# Substitutions in an antibody Fv against ribose 5-phosphate isomerase B

Our target is ribose 5-phosphate isomerase B: MIYIGADHAGYNLKEELKKHLKELGYDFEDLGNKESEPQDDYPDFALKVAQKATETREKGIVICGTGIGSCIVANKVRGARAAAVWDEFTAIQSREHNDANILCLGGRVLDAGTAKKIVRLWLETKFSGEERHLRRIRKIKEIEK

We start from this Fv, numbered sequentially along each chain: VH: QVQLQESGPGLVKPSETLSLTCTVSGFSVRSYNLHWVRQAPGKGLEWLGVIRYTGVLKYNTPFTSRLTISVDTSKNQFSLKLSSVTAADTAVYYCARDTSLSFDHWGQGTLVTVSS VL: EIVLTQSPDFQSVTPKEKVTITCRASQSVGYGLHWYQQKPDQSPKLLIKHINMLQSGIPSRFSGSGSGTDFTLTINSLEAEDAATYYCQQSDEYPYTFGQGTKLEIK

In silico complex, binder last:
Amino acid sequence: MIYIGADHAGYNLKEELKKHLKELGYDFEDLGNKESEPQDDYPDFALKVAQKATETREKGIVICGTGIGSCIVANKVRGARAAAVWDEFTAIQSREHNDANILCLGGRVLDAGTAKKIVRLWLETKFSGEERHLRRIRKIKEIEK
Amino acid sequence: QVQLQESGPGLVKPSETLSLTCTVSGFSVRSYNLHWVRQAPGKGLEWLGVIRYTGVLKYNTPFTSRLTISVDTSKNQFSLKLSSVTAADTAVYYCARDTSLSFDHWGQGTLVTVSS
Amino acid sequence: EIVLTQSPDFQSVTPKEKVTITCRASQSVGYGLHWYQQKPDQSPKLLIKHINMLQSGIPSRFSGSGSGTDFTLTINSLEAEDAATYYCQQSDEYPYTFGQGTKLEIK
Repeated sequence: MIYIGADHAGYNLKEELKKHLKELGYDFEDLGNKESEPQDDYPDFALKVAQKATETREKGIVICGTGIGSCIVANKVRGARAAAVWDEFTAIQSREHNDANILCLGGRVLDAGTAKKIVRLWLETKFSGEERHLRRIRKIKEIEK
Repeated sequence: QVQLQESGPGLVKPSETLSLTCTVSGFSVRSYNLHWVRQAPGKGLEWLGVIRYTGVLKYNTPFTSRLTISVDTSKNQFSLKLSSVTAADTAVYYCARDTSLSFDHWGQGTLVTVSS
Repeated sequence: EIVLTQSPDFQSVTPKEKVTITCRASQSVGYGLHWYQQKPDQSPKLLIKHINMLQSGIPSRFSGSGSGTDFTLTINSLEAEDAATYYCQQSDEYPYTFGQGTKLEIK
């Protein structure tokens, strides 16, 4: 199960990515906004996605204008490790090194083709499990105490 | 330690079905994308298909009507069936594990000869 | 489907020399270009994924570069153990495809 959300700046990209997730065989739940509402606020959707993903130990995808704001909000949720990703390299590294569970994308930055490649790669990259990365993740968890 | 090992008959008659099994250890077949790749004697590598950890199958175009890839989670195995074989299907067959869309671990390979 | 064309098909090389192998794709493959080494009677081994990401346990004399359709595997100061066939592979779209291979021999 993948939880996905976007504000108005990410709405069109979210709808394209939902089609892509279905083609790839991923189950997903759209946590809103389910229509393009120009006055909506990205924190509302970033919070919902991060809370649901962490509570269920699943992954989330949040899209706003640049991905930066949604990443900030998601990282306020205990147990979320949100990454703002803009290319294939950052998609891989956020998974292999950081065990990121929330993917944050910029709807005004990324075209649909690039975003689709990022999402596929991010979902299909495993955490490396190396001790140096586990140690750093433990330090992140200590911050949340 | 991650290991993959192919097994099955080394000789198959023309028009029959080639059947191979990949037994894995050090990871679950449910957790990774799993591929079959072959190499005809003296030739290069040819990708046959994948079963993705979501259950989605993709086959290389020439094999779409003949190839079946499946998973047995209880035995931690995945399998290849290639029907209606000819001499052109003689090759070393490899199973391989995929993370980040690249093949990080391979089986040792098994030669299958199609002989009339 | 995406055709990968390697150059050269074969190269005989003196130890300690720099070796360059190229891979050209028939269309852009983004970051989805990987390199494998296959020694005689062995299965392929992943050297470099996503153009330039060197795999754990692979000597630092191996490096990858390129973008778009043109990619390069470089071996700085070739060792005798590097005699093998090298393949590029793309994962940008199905079906996945390999280059035809480049065989390196030691003089």

All the structures and effects we discuss are computed, not measured.

## H:V56→Y and L:Y94→F

If H:V56→Y and L:Y94→F are tested together, they should come out level with the starting design, which remains our current lead. (H: and L: mark the heavy and light chains; target residues have no prefix.) The larger H:Y56 still only grazes the target, while L:F94 lacks the hydroxyl that bonded to R120. A new backbone hydrogen bond from L:D92 to R120 may compensate.

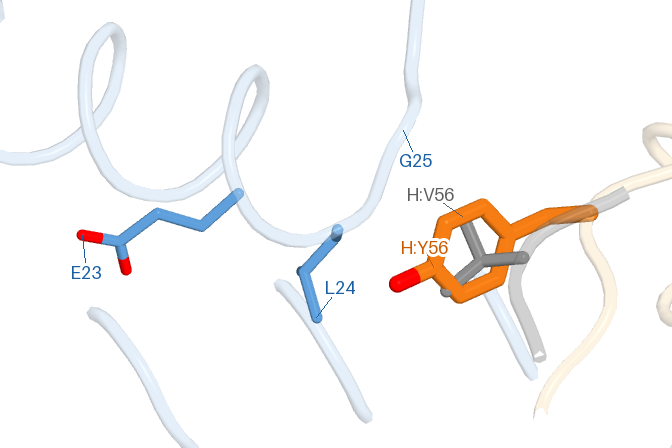
H:V56→Y beside E23, L24 and G25, with the old side chain gray, the new one orange and the target's residues blue. Here and below, any dashes link polar atoms that lie close in one sampled model; the discussion ignores those that don't recur across predictions.

## H:N33→R

Grafting H:N33→R onto the current lead is predicted to loosen its grip sharply. Asparagine hydrogen-bonds to E124; arginine packs against it, bonds to its backbone and forms a salt bridge. But H:Y53 loses its hold on Y26 and L123, so the long side chain probably disrupts more than it adds.

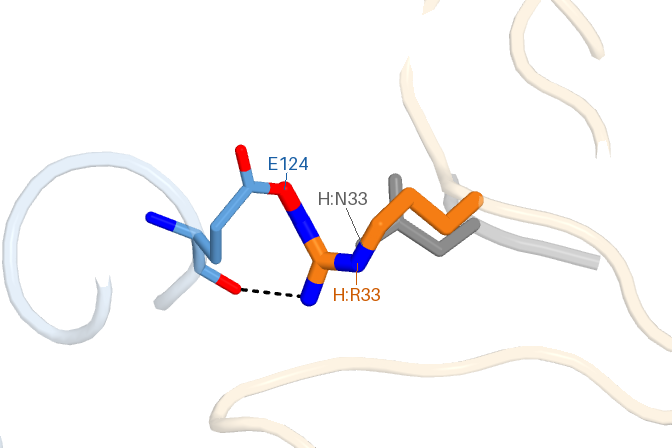
H:N33→R beside E124.

## L:S91→A

The L:S91→A variant should bind about as well as the current lead. Both residues merely brush R120, which suggests the hydroxyl contributes little. We keep the serine.

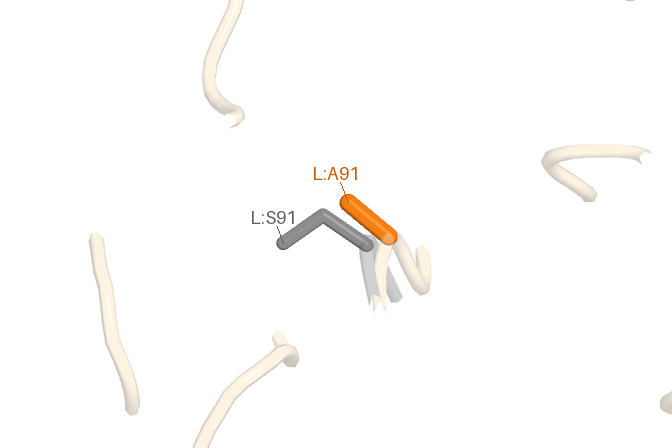
L:S91→A, with no target residue near enough to draw.

## H:V56→I and H:S100→L

If we test H:V56→I with H:S100→L, the pair should fall far behind the current lead. No reliable pose emerges, so we cannot read the new contacts. H:S100 lies against T125 and bonds backbone to backbone with E124. Leucine may not fit so close in, but we cannot separate the two substitutions.

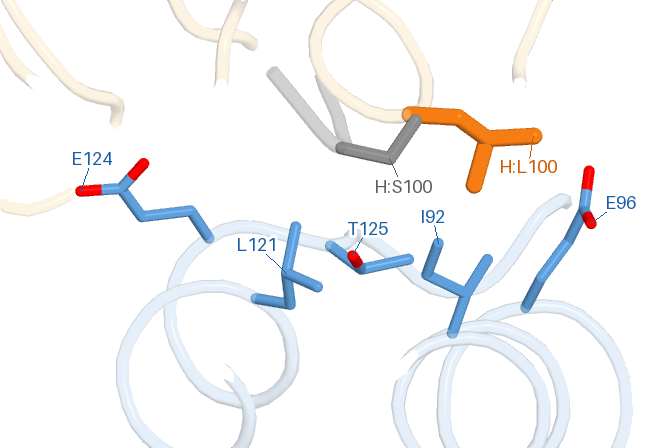
H:S100→L with I92, E96, L121, E124 and T125.

## H:Y53→K and L:Y31→I

Grafting on H:Y53→K and L:Y31→I improves the predicted grip, and we carry both forward. Lysine gives up tyrosine's hydrogen bond to Y26 but still rests against that ring and bonds to the L123 backbone, despite the like charge of K126 nearby. Isoleucine packs against E88 as tyrosine did. These contacts don't explain the gain, and neither substitution can claim it alone.

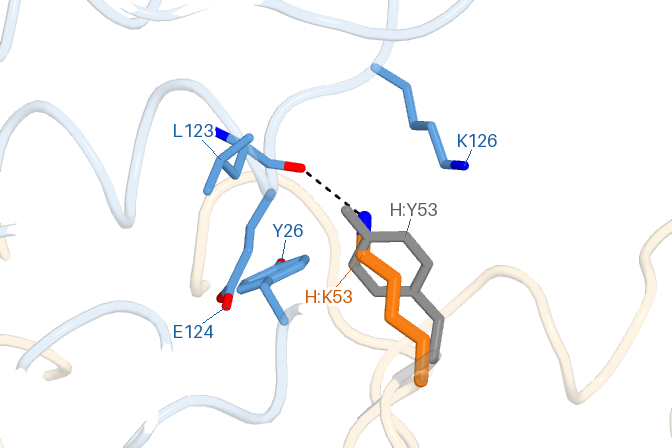
H:Y53→K among Y26, L123, E124 and K126.

## L:I31→K

The L:I31→K variant should bind about as tightly as the current lead, so isoleucine stays. You might expect a salt bridge with E88, but lysine simply packs there, like tyrosine and isoleucine before it.

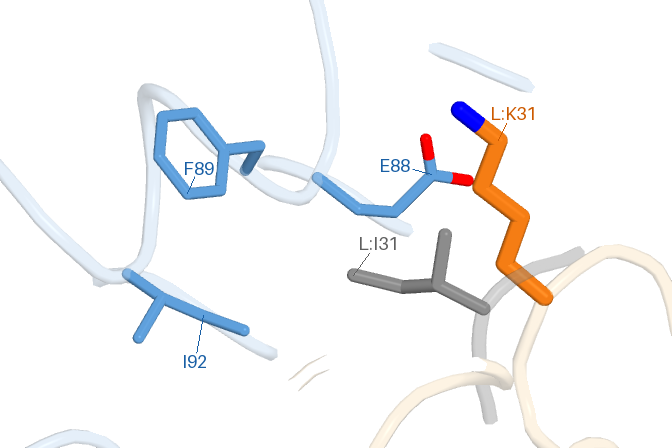
L:I31→K near E88, F89 and I92.

## H:R52→F and L:H50→G

Tested together, H:R52→F and L:H50→G should come out behind the current lead. Phenylalanine still touches L24, but it cannot replace arginine's hydrogen bond to that backbone or its salt bridge with E124. Glycine, having no side chain, gives up the packing against I92. Either loss could matter.

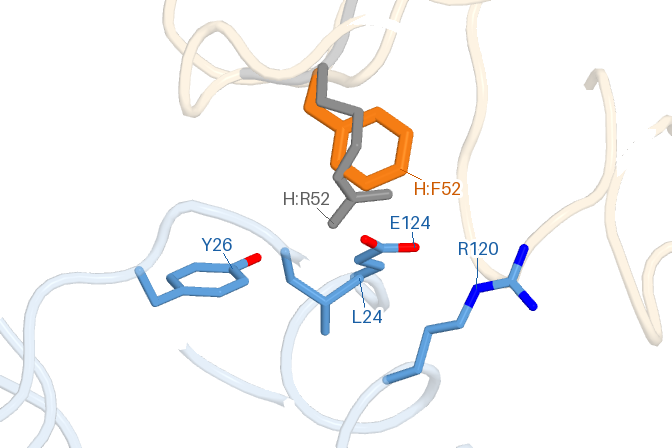
H:R52→F with L24, Y26, R120 and E124.

## H:V56→L and L:S91→E

Adding H:V56→L and L:S91→E loosens the modelled grip considerably. Leucine now packs against L24, and glutamate retains the backbone hydrogen bond to R120 that L:S91 makes in this lead. Elsewhere, H:D98 ends up near the like-charged E124. Repulsion or crowding may contribute, though the direct contacts don't account for so large a drop.

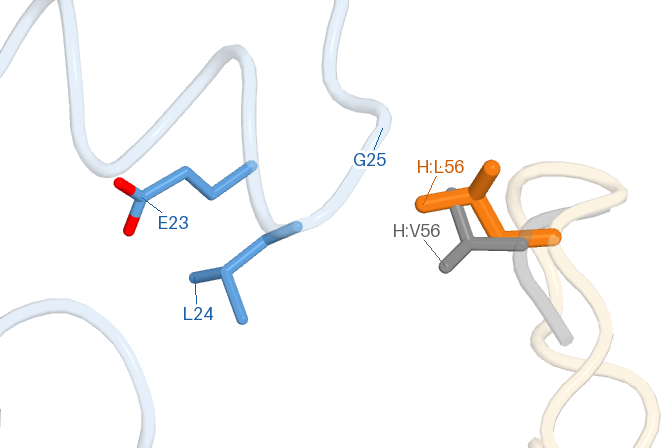
H:V56→L beside E23, L24 and G25.

## L:Y96→K

The L:Y96→K variant should bind less tightly than the current lead. Tyrosine hydrogen-bonds to R120, whereas lysine finds no lasting contact, and H:L101 also loses its packing against E124. A positive side chain is presumably a poor partner for the target's arginine.

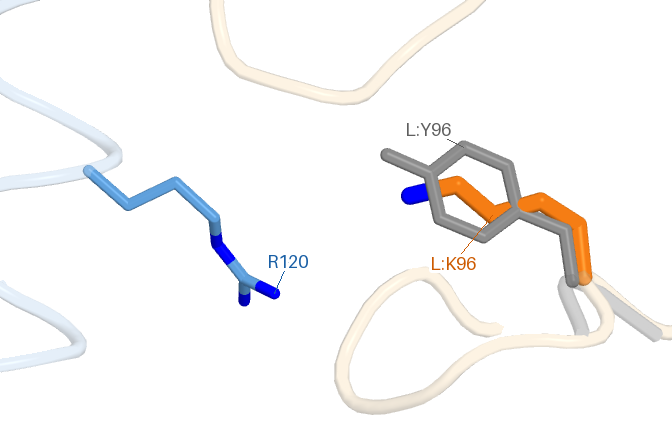
L:Y96→K near R120.

## H:V56→H and L:D92→E

If H:V56→H and L:D92→E are tested, they should finish level with the current lead, and we keep neither. Histidine, like valine, only skims E23, L24 and G25. Glutamate preserves the negative charge and the salt bridge to K117.

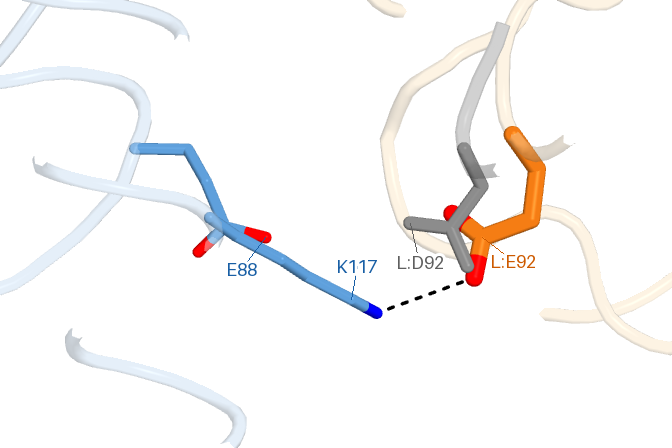
L:D92→E with E88 and K117.

## H:T99→N

Grafting H:T99→N onto the current lead is predicted to improve its grip, and this variant becomes our lead. Threonine bonded to the K126 backbone in the starting design, but only grazes it once H:K53 and L:I31 are in place. Asparagine restores that bond and also packs against K126, plausibly because its amide reaches farther than threonine's hydroxyl.

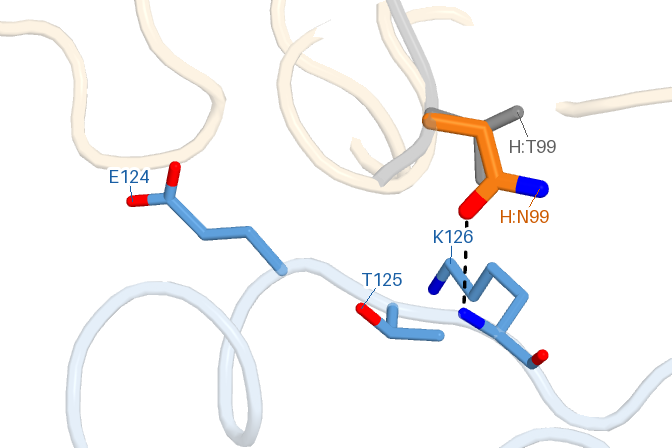
H:T99→N beside E124, T125 and K126.

## H:L101→V and L:Y96→F

The variant with H:L101→V and L:Y96→F should bind more weakly than the current lead. Leucine spans R120, L121 and E124, while the shorter valine reaches only R120. Phenylalanine loses tyrosine's hydrogen bond to that same arginine. Both substitutions look conservative, yet each removes contacts, and we cannot apportion the cost.

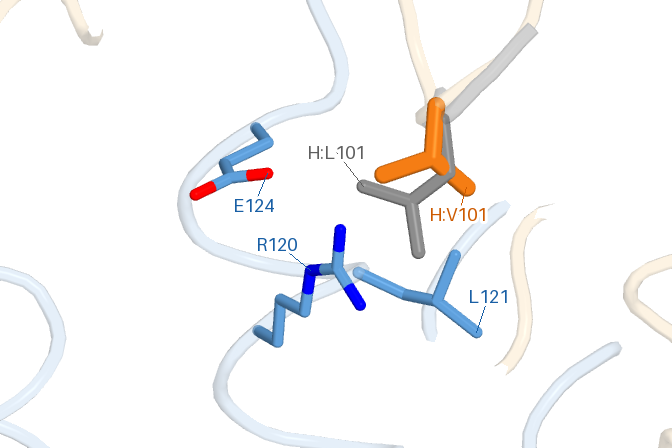
H:L101→V with R120, L121 and E124.

## L:D92→E

Tested alone, L:D92→E should come out even with the current lead. The salt bridge to K117 again survives the extra methylene, so either acid seems to serve. Aspartate stays.

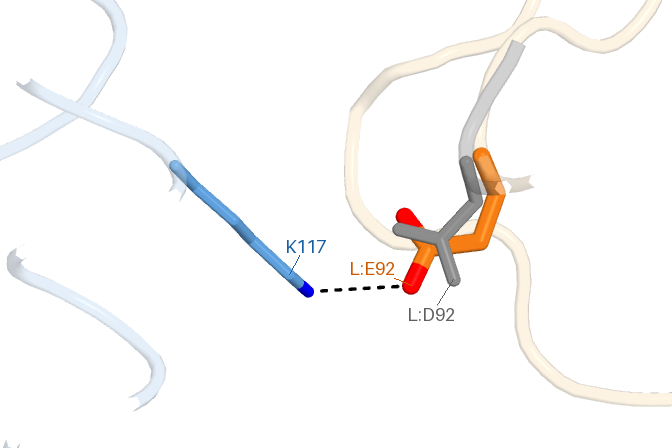
L:D92→E beside K117.

## H:N99→L

Putting H:N99→L into the current lead is expected to loosen its grip. Leucine is similar in size and still lies against K126, but its side chain cannot hydrogen-bond to the backbone. Packing alone, it seems, is not enough here.

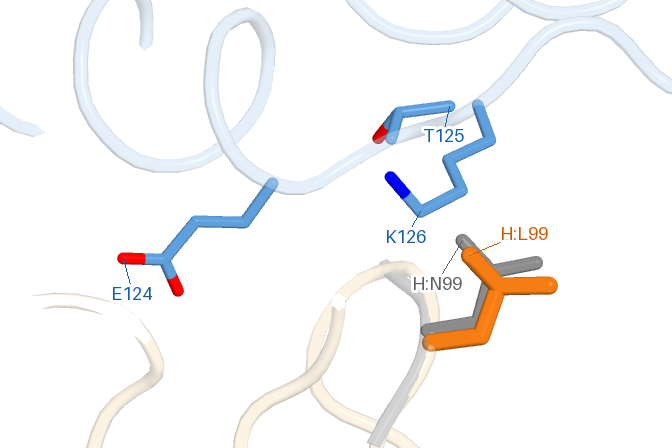
H:N99→L near E124, T125 and K126.

## L:S91→K

The L:S91→K variant should bind less tightly than the current lead. Serine lightly touches R120, and lysine makes no stable contact at all. With alanine tolerated and glutamate part of an unfavorable pair, we can infer a preference for something small and neutral.

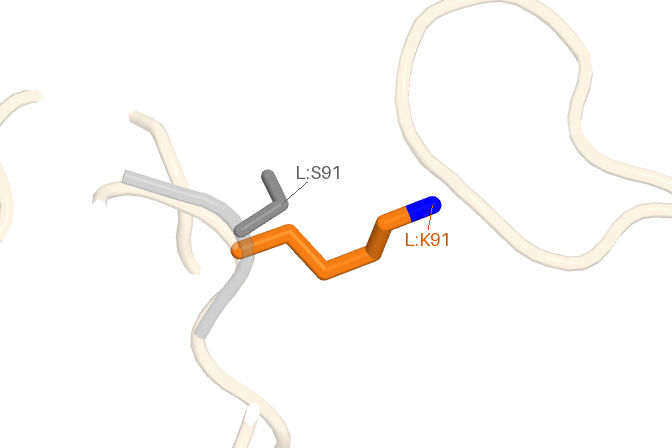
L:S91→K, with no target residue within drawing range.

## H:R52→A and H:N99→S

If we test H:R52→A with H:N99→S, the variant should trail the current lead. Alanine loses all of arginine's contacts with L24 and E124, and the short serine only grazes K126. Two anchors go at once, and either may be responsible.

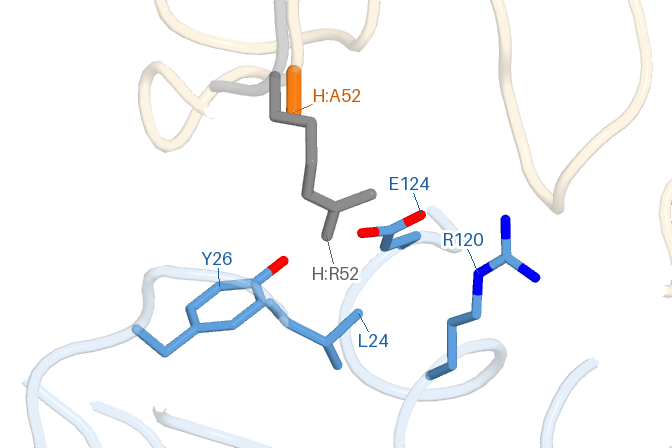
H:R52→A with L24, Y26, R120 and E124.

## H:Y32→I and H:N99→T

Grafting on H:Y32→I and H:N99→T greatly weakens the predicted grip. Isoleucine still packs against K126; threonine keeps the bond to its backbone but loses the packing. Meanwhile, H:S31 loses its hydrogen bond to K126, and H:R52 its bond to L24. We have already seen threonine trail asparagine, and removing the aromatic ring may unsettle the neighboring loops as well.

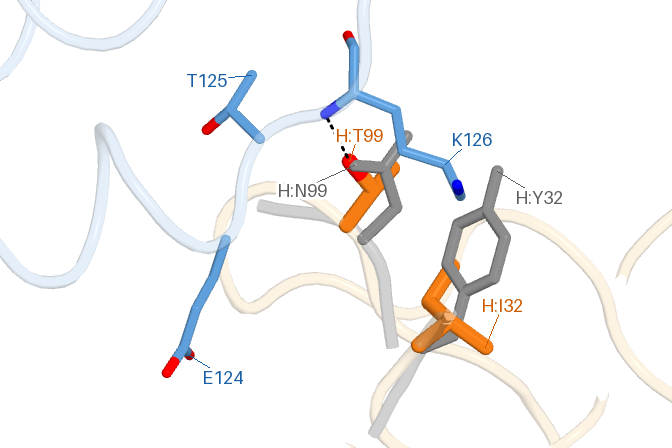
H:N99→T and H:Y32→I beside E124, T125 and K126.

## What this target wants from a binder

Our best design carries H:Y53→K, L:Y31→I and H:T99→N, and is predicted to bind far better than the starting Fv, with a confidently modelled interface.

Here is its sequence: VH: QVQLQESGPGLVKPSETLSLTCTVSGFSVRSYNLHWVRQAPGKGLEWLGVIRKTGVLKYNTPFTSRLTISVDTSKNQFSLKLSSVTAADTAVYYCARDNSLSFDHWGQGTLVTVSS VL: EIVLTQSPDFQSVTPKEKVTITCRASQSVGIGLHWYQQKPDQSPKLLIKHINMLQSGIPSRFSGSGSGTDFTLTINSLEAEDAATYYCQQSDEYPYTFGQGTKLEIK

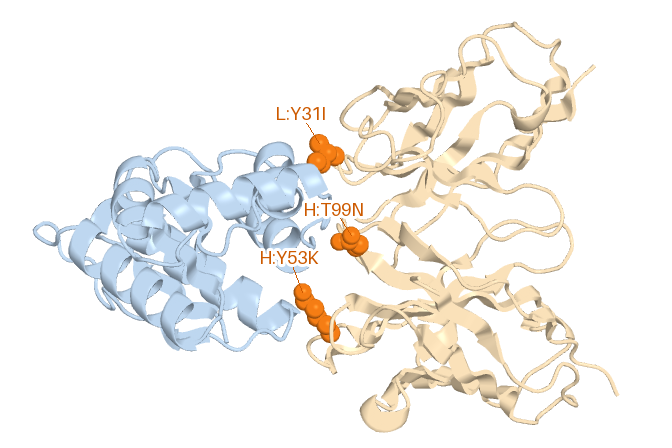
The final complex, with the target pale blue, the binder pale orange and the substituted side chains as orange spheres.

The predictions favor a binder that holds the stretch from R120 to K126. The clearest gain comes from asparagine at H:99, which both packs and hydrogen-bonds at K126, alongside H:S31 and the aromatic H:Y32. Around E124, they favor a compact amide at H:33, arginine at H:52 and probably a small residue at H:100. Leucine at H:101 and tyrosine at L:96 engage R120.

Farther out, H:K53 and L:I31 are favored as a pair, and either acid at L:92 serves K117. H:T54, L:K49 and L:M53 also make contacts but remain untested, while no variant that enlarges H:56 brings a gain.

Finally, the predictions argue against arginine at H:33, long charged side chains at L:91, lysine at L:96, and trimming away the groups that reach R120, E124 and the backbone of K126.